User: A lone tryptophan stands out in this site on a Saprospira lipoprotein. How does an 85-residue minibinder sit against that surface?

Target: MINYFCLISCLLLCSASCGALETTDHSLGRIDSIQQPIKVKKLNPFIKDFRWNPKGSKGVQIWFGADKLYYLHSVHCLYMFPVIYTDNEAIMYWDAKMDCRYDAKFQDSFEGLTAPKVGDAFAKYTLIETNVISVEYYFPKWVSAYIESESTEDYTYFPDTFYYQMD

Starting binder: MRIIFELKGELLRVYQKNADRISSAVQNVVDTVDPDDDNDDGYLIPFTVVSDDDPDVVTEYEIIISFERRGGEKVAIVRILRLSN

A model of the two together, with the target as the first chain:
Amino acid sequence: MINYFCLISCLLLCSASCGALETTDHSLGRIDSIQQPIKVKKLNPFIKDFRWNPKGSKGVQIWFGADKLYYLHSVHCLYMFPVIYTDNEAIMYWDAKMDCRYDAKFQDSFEGLTAPKVGDAFAKYTLIETNVISVEYYFPKWVSAYIESESTEDYTYFPDTFYYQMD
Amino acid sequence: MRIIFELKGELLRVYQKNADRISSAVQNVVDTVDPDDDNDDGYLIPFTVVSDDDPDVVTEYEIIISFERRGGEKVAIVRILRLSN
Repeated sequence: MINYFCLISCLLLCSASCGALETTDHSLGRIDSIQQPIKVKKLNPFIKDFRWNPKGSKGVQIWFGADKLYYLHSVHCLYMFPVIYTDNEAIMYWDAKMDCRYDAKFQDSFEGLTAPKVGDAFAKYTLIETNVISVEYYFPKWVSAYIESESTEDYTYFPDTFYYQMD
Repeated sequence: MRIIFELKGELLRVYQKNADRISSAVQNVVDTVDPDDDNDDGYLIPFTVVSDDDPDVVTEYEIIISFERRGGEKVAIVRILRLSN
């Protein structure tokens, strides 16, 4: 009664009937592990409960955790890069762990170009508007070669702008 | 301090199935936070879920706790992000 948990409320779609009819989610299950809280200074504007998209097309999606940038290279390959936050900037480091069902092509080298090495600062993400991230790549020739080699009309790698649709 | 869960779809179902553990973890954080402090710190609580249907399927999530003022009162806003694909 005096417990503050008694004031917990659930917004929108709290109707159990609607939720039960729509699930096909493999995530339905019980918590296996739960970690200690990680304090984050200044409500981190990168860390949202949604994924950021490349501007105007399909392509790589990204999302942000406490110390990792999640980079959806393809539906079959998720990279998890170390990230460090400062103010409205996030710096991604080239030291990914991978969850991929096939050989990773993300780390291909290109003749005559300096490639990122493990531990290099690779990209800087800057919040330029509430819903817009601008990206600066520290290996621009290598990135351009990768885009030319791997991107298609329907899928963009290494976008220079990410956004989400505001409402 | 009031705690508001802003969850829908899959994330609401994950919360509903694991409400005791998630709510307890959130309350433990909220209990350490000064309701009169105006800093904008937040908290992240990583957790994993093993599928009832397939014990080899493990999904990674993160509880996101942020704080804001509503009508002069500091409230805790709780969201969840799915980290794994």

Model: The binder's fourth strand and tail lie by that tryptophan, target W63. Its second strand pairs with the target backbone between R30 and V40, while its first helix covers target I31. All structures and binding effects here are computed, with none measured in a laboratory. The starting binder is the current lead, and every replacement refers to a binder position.

User: Does M1→A + Y61→F reduce predicted binding?

Model: No, it holds, and the current lead stays. Position 1 makes no lasting contact either way. In the third strand, Y61 grazes target S27, whereas phenylalanine rests on target L28. Nearby contacts are both gained and lost, which may cancel out.

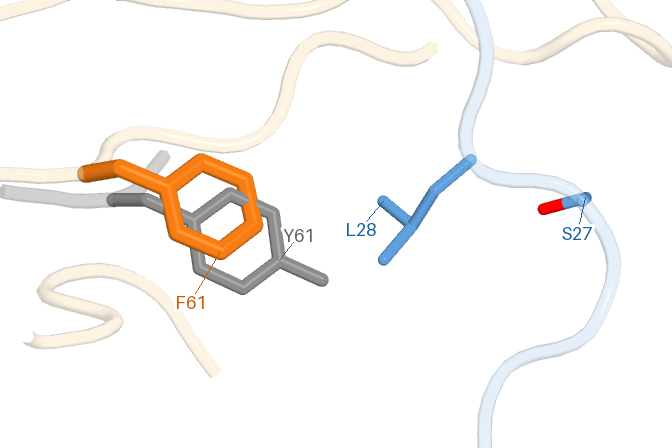
Y61→F near target S27 and L28, with the old side chain gray, the new one orange and target residues blue. In every panel, a dashed line is a polar contact in that particular model; the text goes by what most predictions agree on, which may be fewer bonds.

User: Is N18→Q + Y61→A worth synthesizing, judging by predicted affinity?

Model: No, it is predicted to bind worse, and the model cannot place it reliably. Helix residue N18 hydrogen-bonds to the backbone of target G29 and I31, and a longer amide may overshoot those partners. Removing the ring at 61 could also contribute.

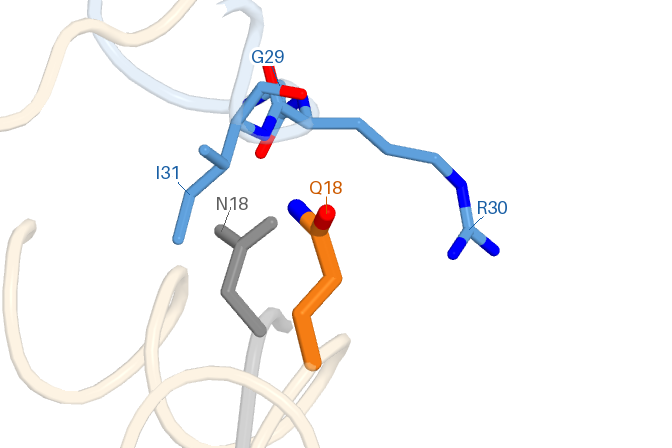
N18→Q overlaid on the earlier pose, beside target G29, R30 and I31.

User: Would swapping the current lead for L44→F + F47→Y improve our hit?

Model: No, it is a predicted setback, with no dependable binding pose. Both positions lie in the pairing strand, L44 against target V40, I47 and A66, and F47 against target I31 and I34. These greasy patches may accommodate extra bulk or a hydroxyl poorly.

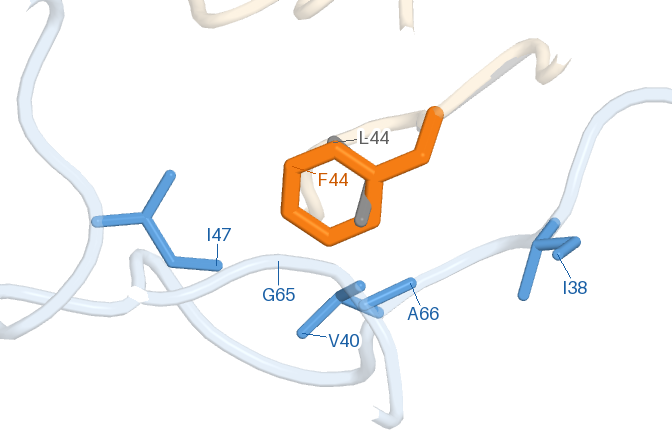
L44→F among target I38, V40, I47, G65 and A66.

User: Is L83→A + N85→E expected to increase affinity?

Model: No change is expected, so neither is kept. In the tail, L83 touches target W63 and Y70, and N85 touches target L72 and V75. Both positions let go and the binder shifts, suggesting that this design can manage without its tail contacts.

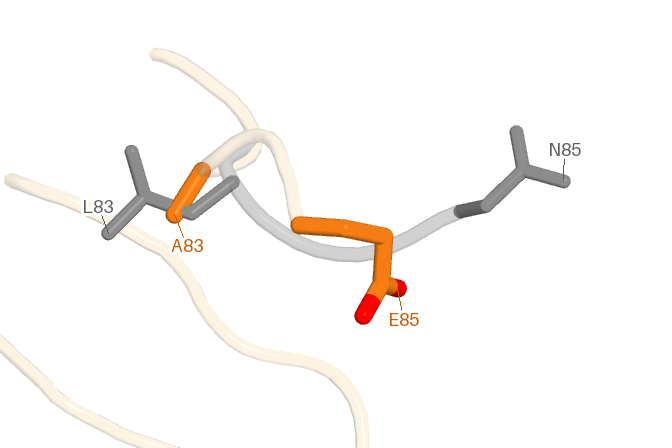
L83→A and N85→E, with the old binder overlaid on the new pose and no target residue close enough to draw.

User: Does K17→R + L81→K weaken modelled binding?

Model: No, it stays about level, and the current lead stands. Helix position 17 still lies on target G29 and R30, though with like charges close together. Lysine in the fourth strand gives up L81's packing on target D49 and W63, which appears dispensable.

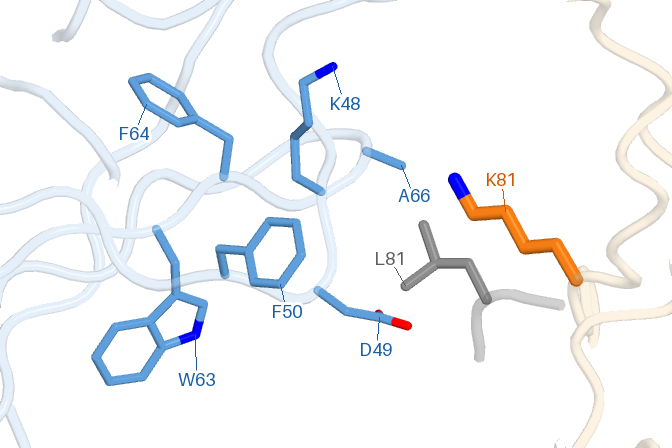
L81→K near target K48, D49, F50 and W63.

User: Is Q27→F + Y43→H worth making?

Model: No, it is expected to bind far worse, and its placement is uncertain. Helix residue Q27 has no stable target contact, while Y43 in the pairing strand leans on target K39. Those contacts do not explain so large a drop.

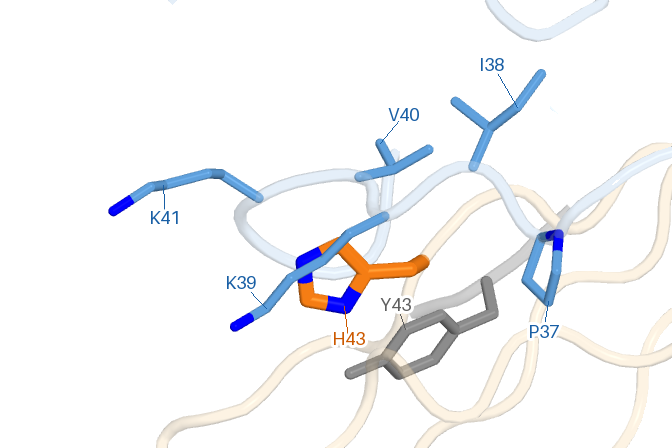
Y43→H overlaid on the earlier pose, along target P37 to K41.

User: Would moving to E10→V + L83→M improve our hit?

Model: No, it is predicted to be a lateral change, so we stay put. Helix position 10 remains at the fringe. Methionine keeps the packing on target Y70 but loses the backbone hydrogen bond to target W63. A salt bridge appears between binder D52 and target R30, while other contacts fade.

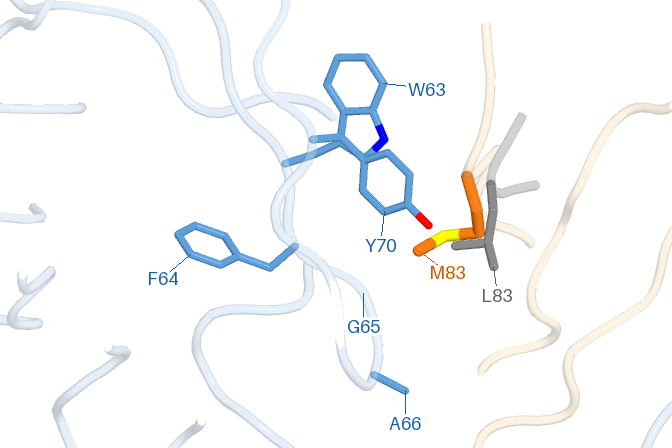
L83→M near target W63 and Y70.

User: Is D52→W + R82→S expected to raise affinity?

Model: No, a decrease is expected, with no trustworthy pose. Loop residue D52 extends the strand pairing through a backbone hydrogen bond to target L28, and a bulky ring might disturb that. R82 only brushes target S27 and W63, but its replacement may share the blame.

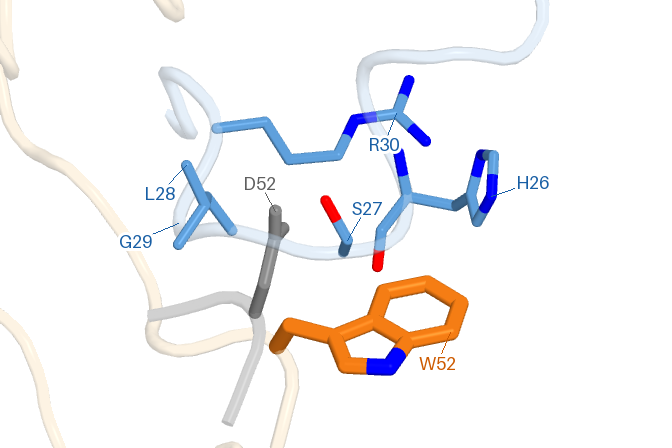
D52→W beside target H26 to R30.

User: Does G42→A + L81→Q reduce predicted binding?

Model: No, it increases it, and this design becomes the current lead. Alanine preserves the pairing strand's backbone hydrogen bond to target V40. Glutamine trades leucine's packing on target W63 for hydrogen bonds to the backbone of target K48 and F64, while staying against target D49. An amide can both donate and accept such bonds, which may explain why it settles where lysine does not. However, A42 or a new salt bridge from binder R13 to target D25 could also help.

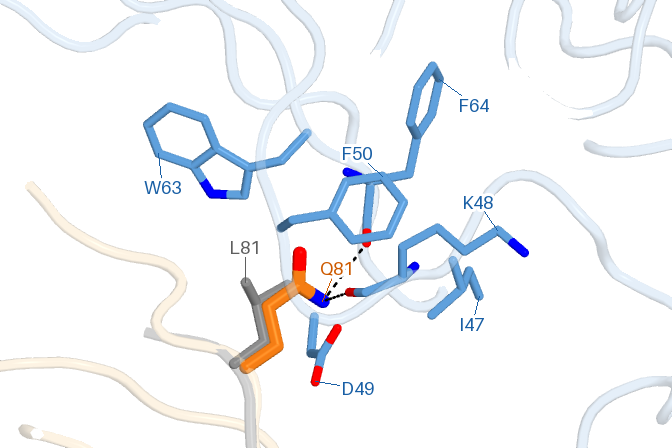
L81→Q beside target K48, D49, W63 and F64.

User: Is L11→R + D41→G worth synthesizing?

Model: Yes, it is predicted to bind more tightly, and it takes over as the current lead. Helix residue L11 has no consistent contact, but arginine forms a salt bridge with target D167 and a hydrogen bond to the backbone of target D49. Loop position 41 largely releases target K39, V40 and K41, and the pose shifts. Arginine's reach and charge plausibly drive the gain, though a more flexible loop may contribute.

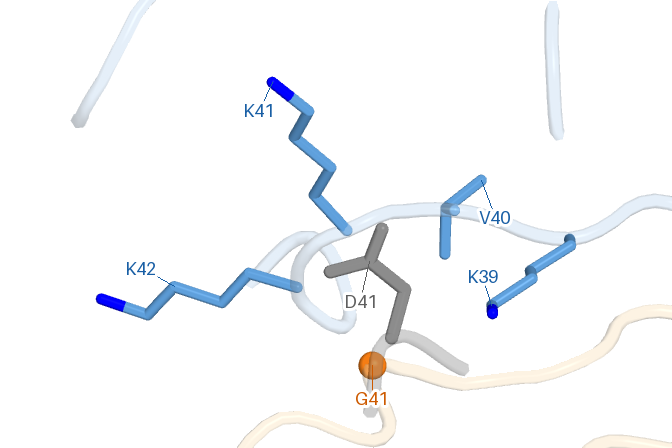
D41→G beside target K39, V40, K41 and K42.

User: Would swapping the current lead for L44→V + E62→R be an improvement?

Model: No, a large setback is predicted. Valine keeps the backbone hydrogen bond to target I38 but no longer reaches target A66. Third-strand position 62 only skims the target before and after. Binder R11, L83 and N85 also lose hydrogen bonds. With phenylalanine faring poorly too, leucine may be the best fit at 44, though neither replacement is tested alone.

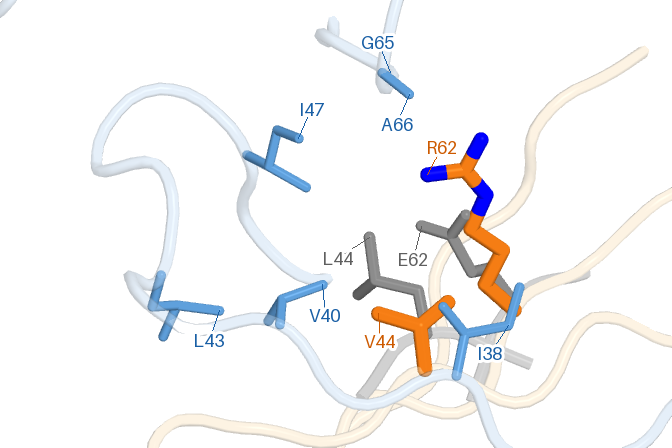
L44→V and E62→R near target I38, V40, G65 and A66.

User: Is K8→R + Y43→A expected to increase affinity?

Model: Yes, an increase is expected, making this the current lead. In the loop before the helix, K8 contacts target D167, whereas arginine forms a salt bridge with target D49. Alanine gives up most of Y43's contact with target K39, which now hydrogen-bonds to binder T32. Either change could help, and the ring at 43 looks unnecessary.

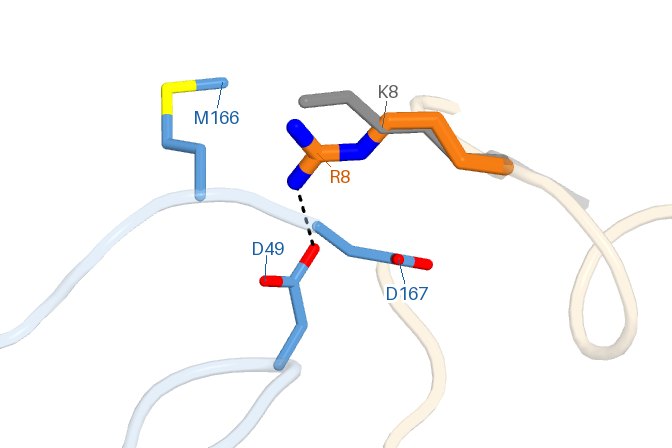
K8→R near target D49, M166 and D167.

User: Does E10→S + E62→Q reduce modelled binding?

Model: Yes, it does. Serine loses E10's faint touch on target L28, and glutamine skims target I47, G65 and A66 just as E62 does. Each replacement removes a negative charge, but the contacts offer no clear explanation.

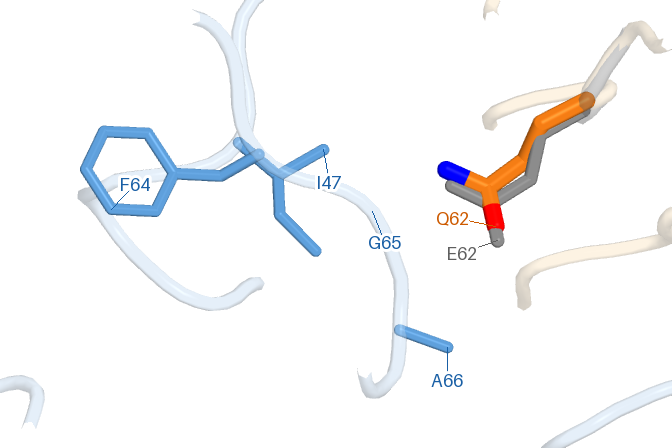
E62→Q near target I47, F64, G65 and A66.

User: Is E10→D + E62→L worth making if my goal is higher predicted affinity?

Model: No, it is predicted to bind far worse. Both positions lose their light contacts, and binder N85 slips off target L78. Every design replacing E62 fares worse, while valine at 10 is tolerated in an earlier design. That points toward the glutamate at 62, although its role is not apparent from the contacts.

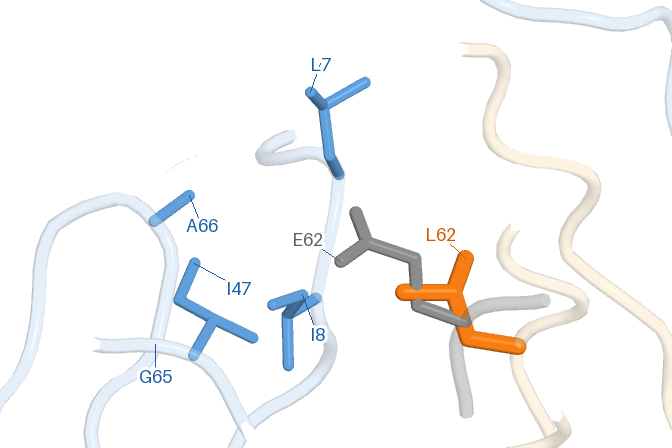
E62→L near target I47, G65 and A66.

User: Would switching to R21→K + L83→I improve our hit?

Model: No, the prediction is a setback. In the helix, lysine still rests on target I31 but lacks R21's hydrogen bond to its backbone. Isoleucine retains the contacts with target W63 and Y70, while binder N85 again leaves target L78. The lost hydrogen bond is only a tentative cause, since it also disappears in the M1→A + Y61→F design at no net cost.

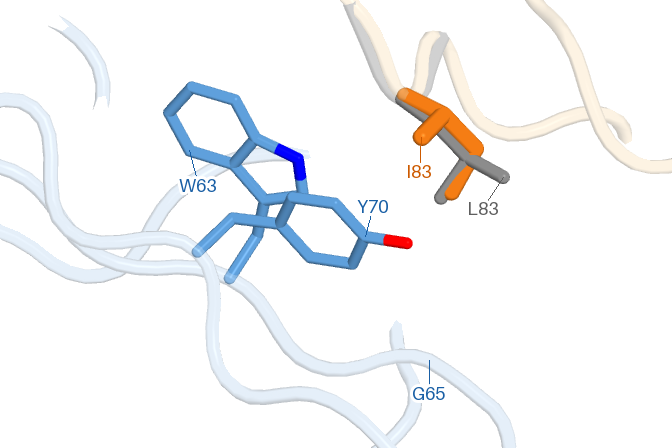
L83→I beside target W63, G65 and Y70.

User: Which design comes out best overall?

Model: It is the current lead, carrying K8→R + L11→R + D41→G + G42→A + Y43→A + L81→Q. It is predicted to bind far better than the start, with a confidently modelled interface.

Final binder: MRIIFELRGERLRVYQKNADRISSAVQNVVDTVDPDDDNDGAALIPFTVVSDDDPDVVTEYEIIISFERRGGEKVAIVRIQRLSN

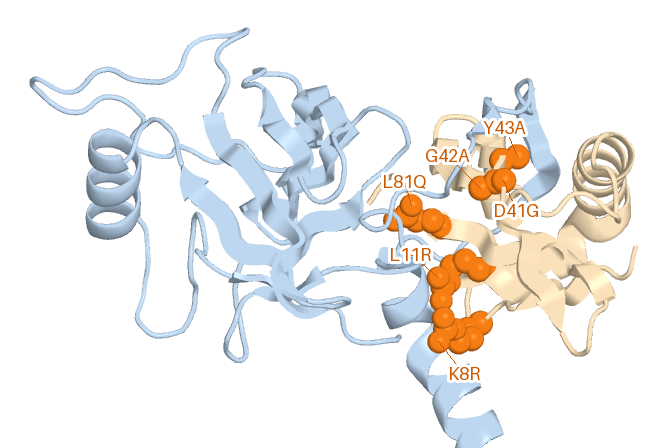
The final complex, with the target pale blue, the binder pale orange and side chains that differ from the start as orange spheres.

User: What does this target want from a binder?

Model: The predictions favor a strand, binder positions 42 to 50, paired with the target's backbone and extended by D52. It carries hydrophobic side chains, with L44 against target A66, I45 against target I34 and P37, and F47 against target I31 and I34. From the helix, binder N18 and R21 offer hydrogen bonds to the backbone around target I31.

Beyond that core, the predictions favor arginines at binder 8 and 11 for the target's acidic D49 and D167, and glutamine at binder 81 for the backbone of target K48 and F64. Small residues suit binder 41 to 43, and the tail contacts look less essential.

They argue against resizing binder L44, replacing E62 or lengthening N18, and against new aromatic rings at 27 or 52. Because replacements come in pairs, each single-position preference remains an inference.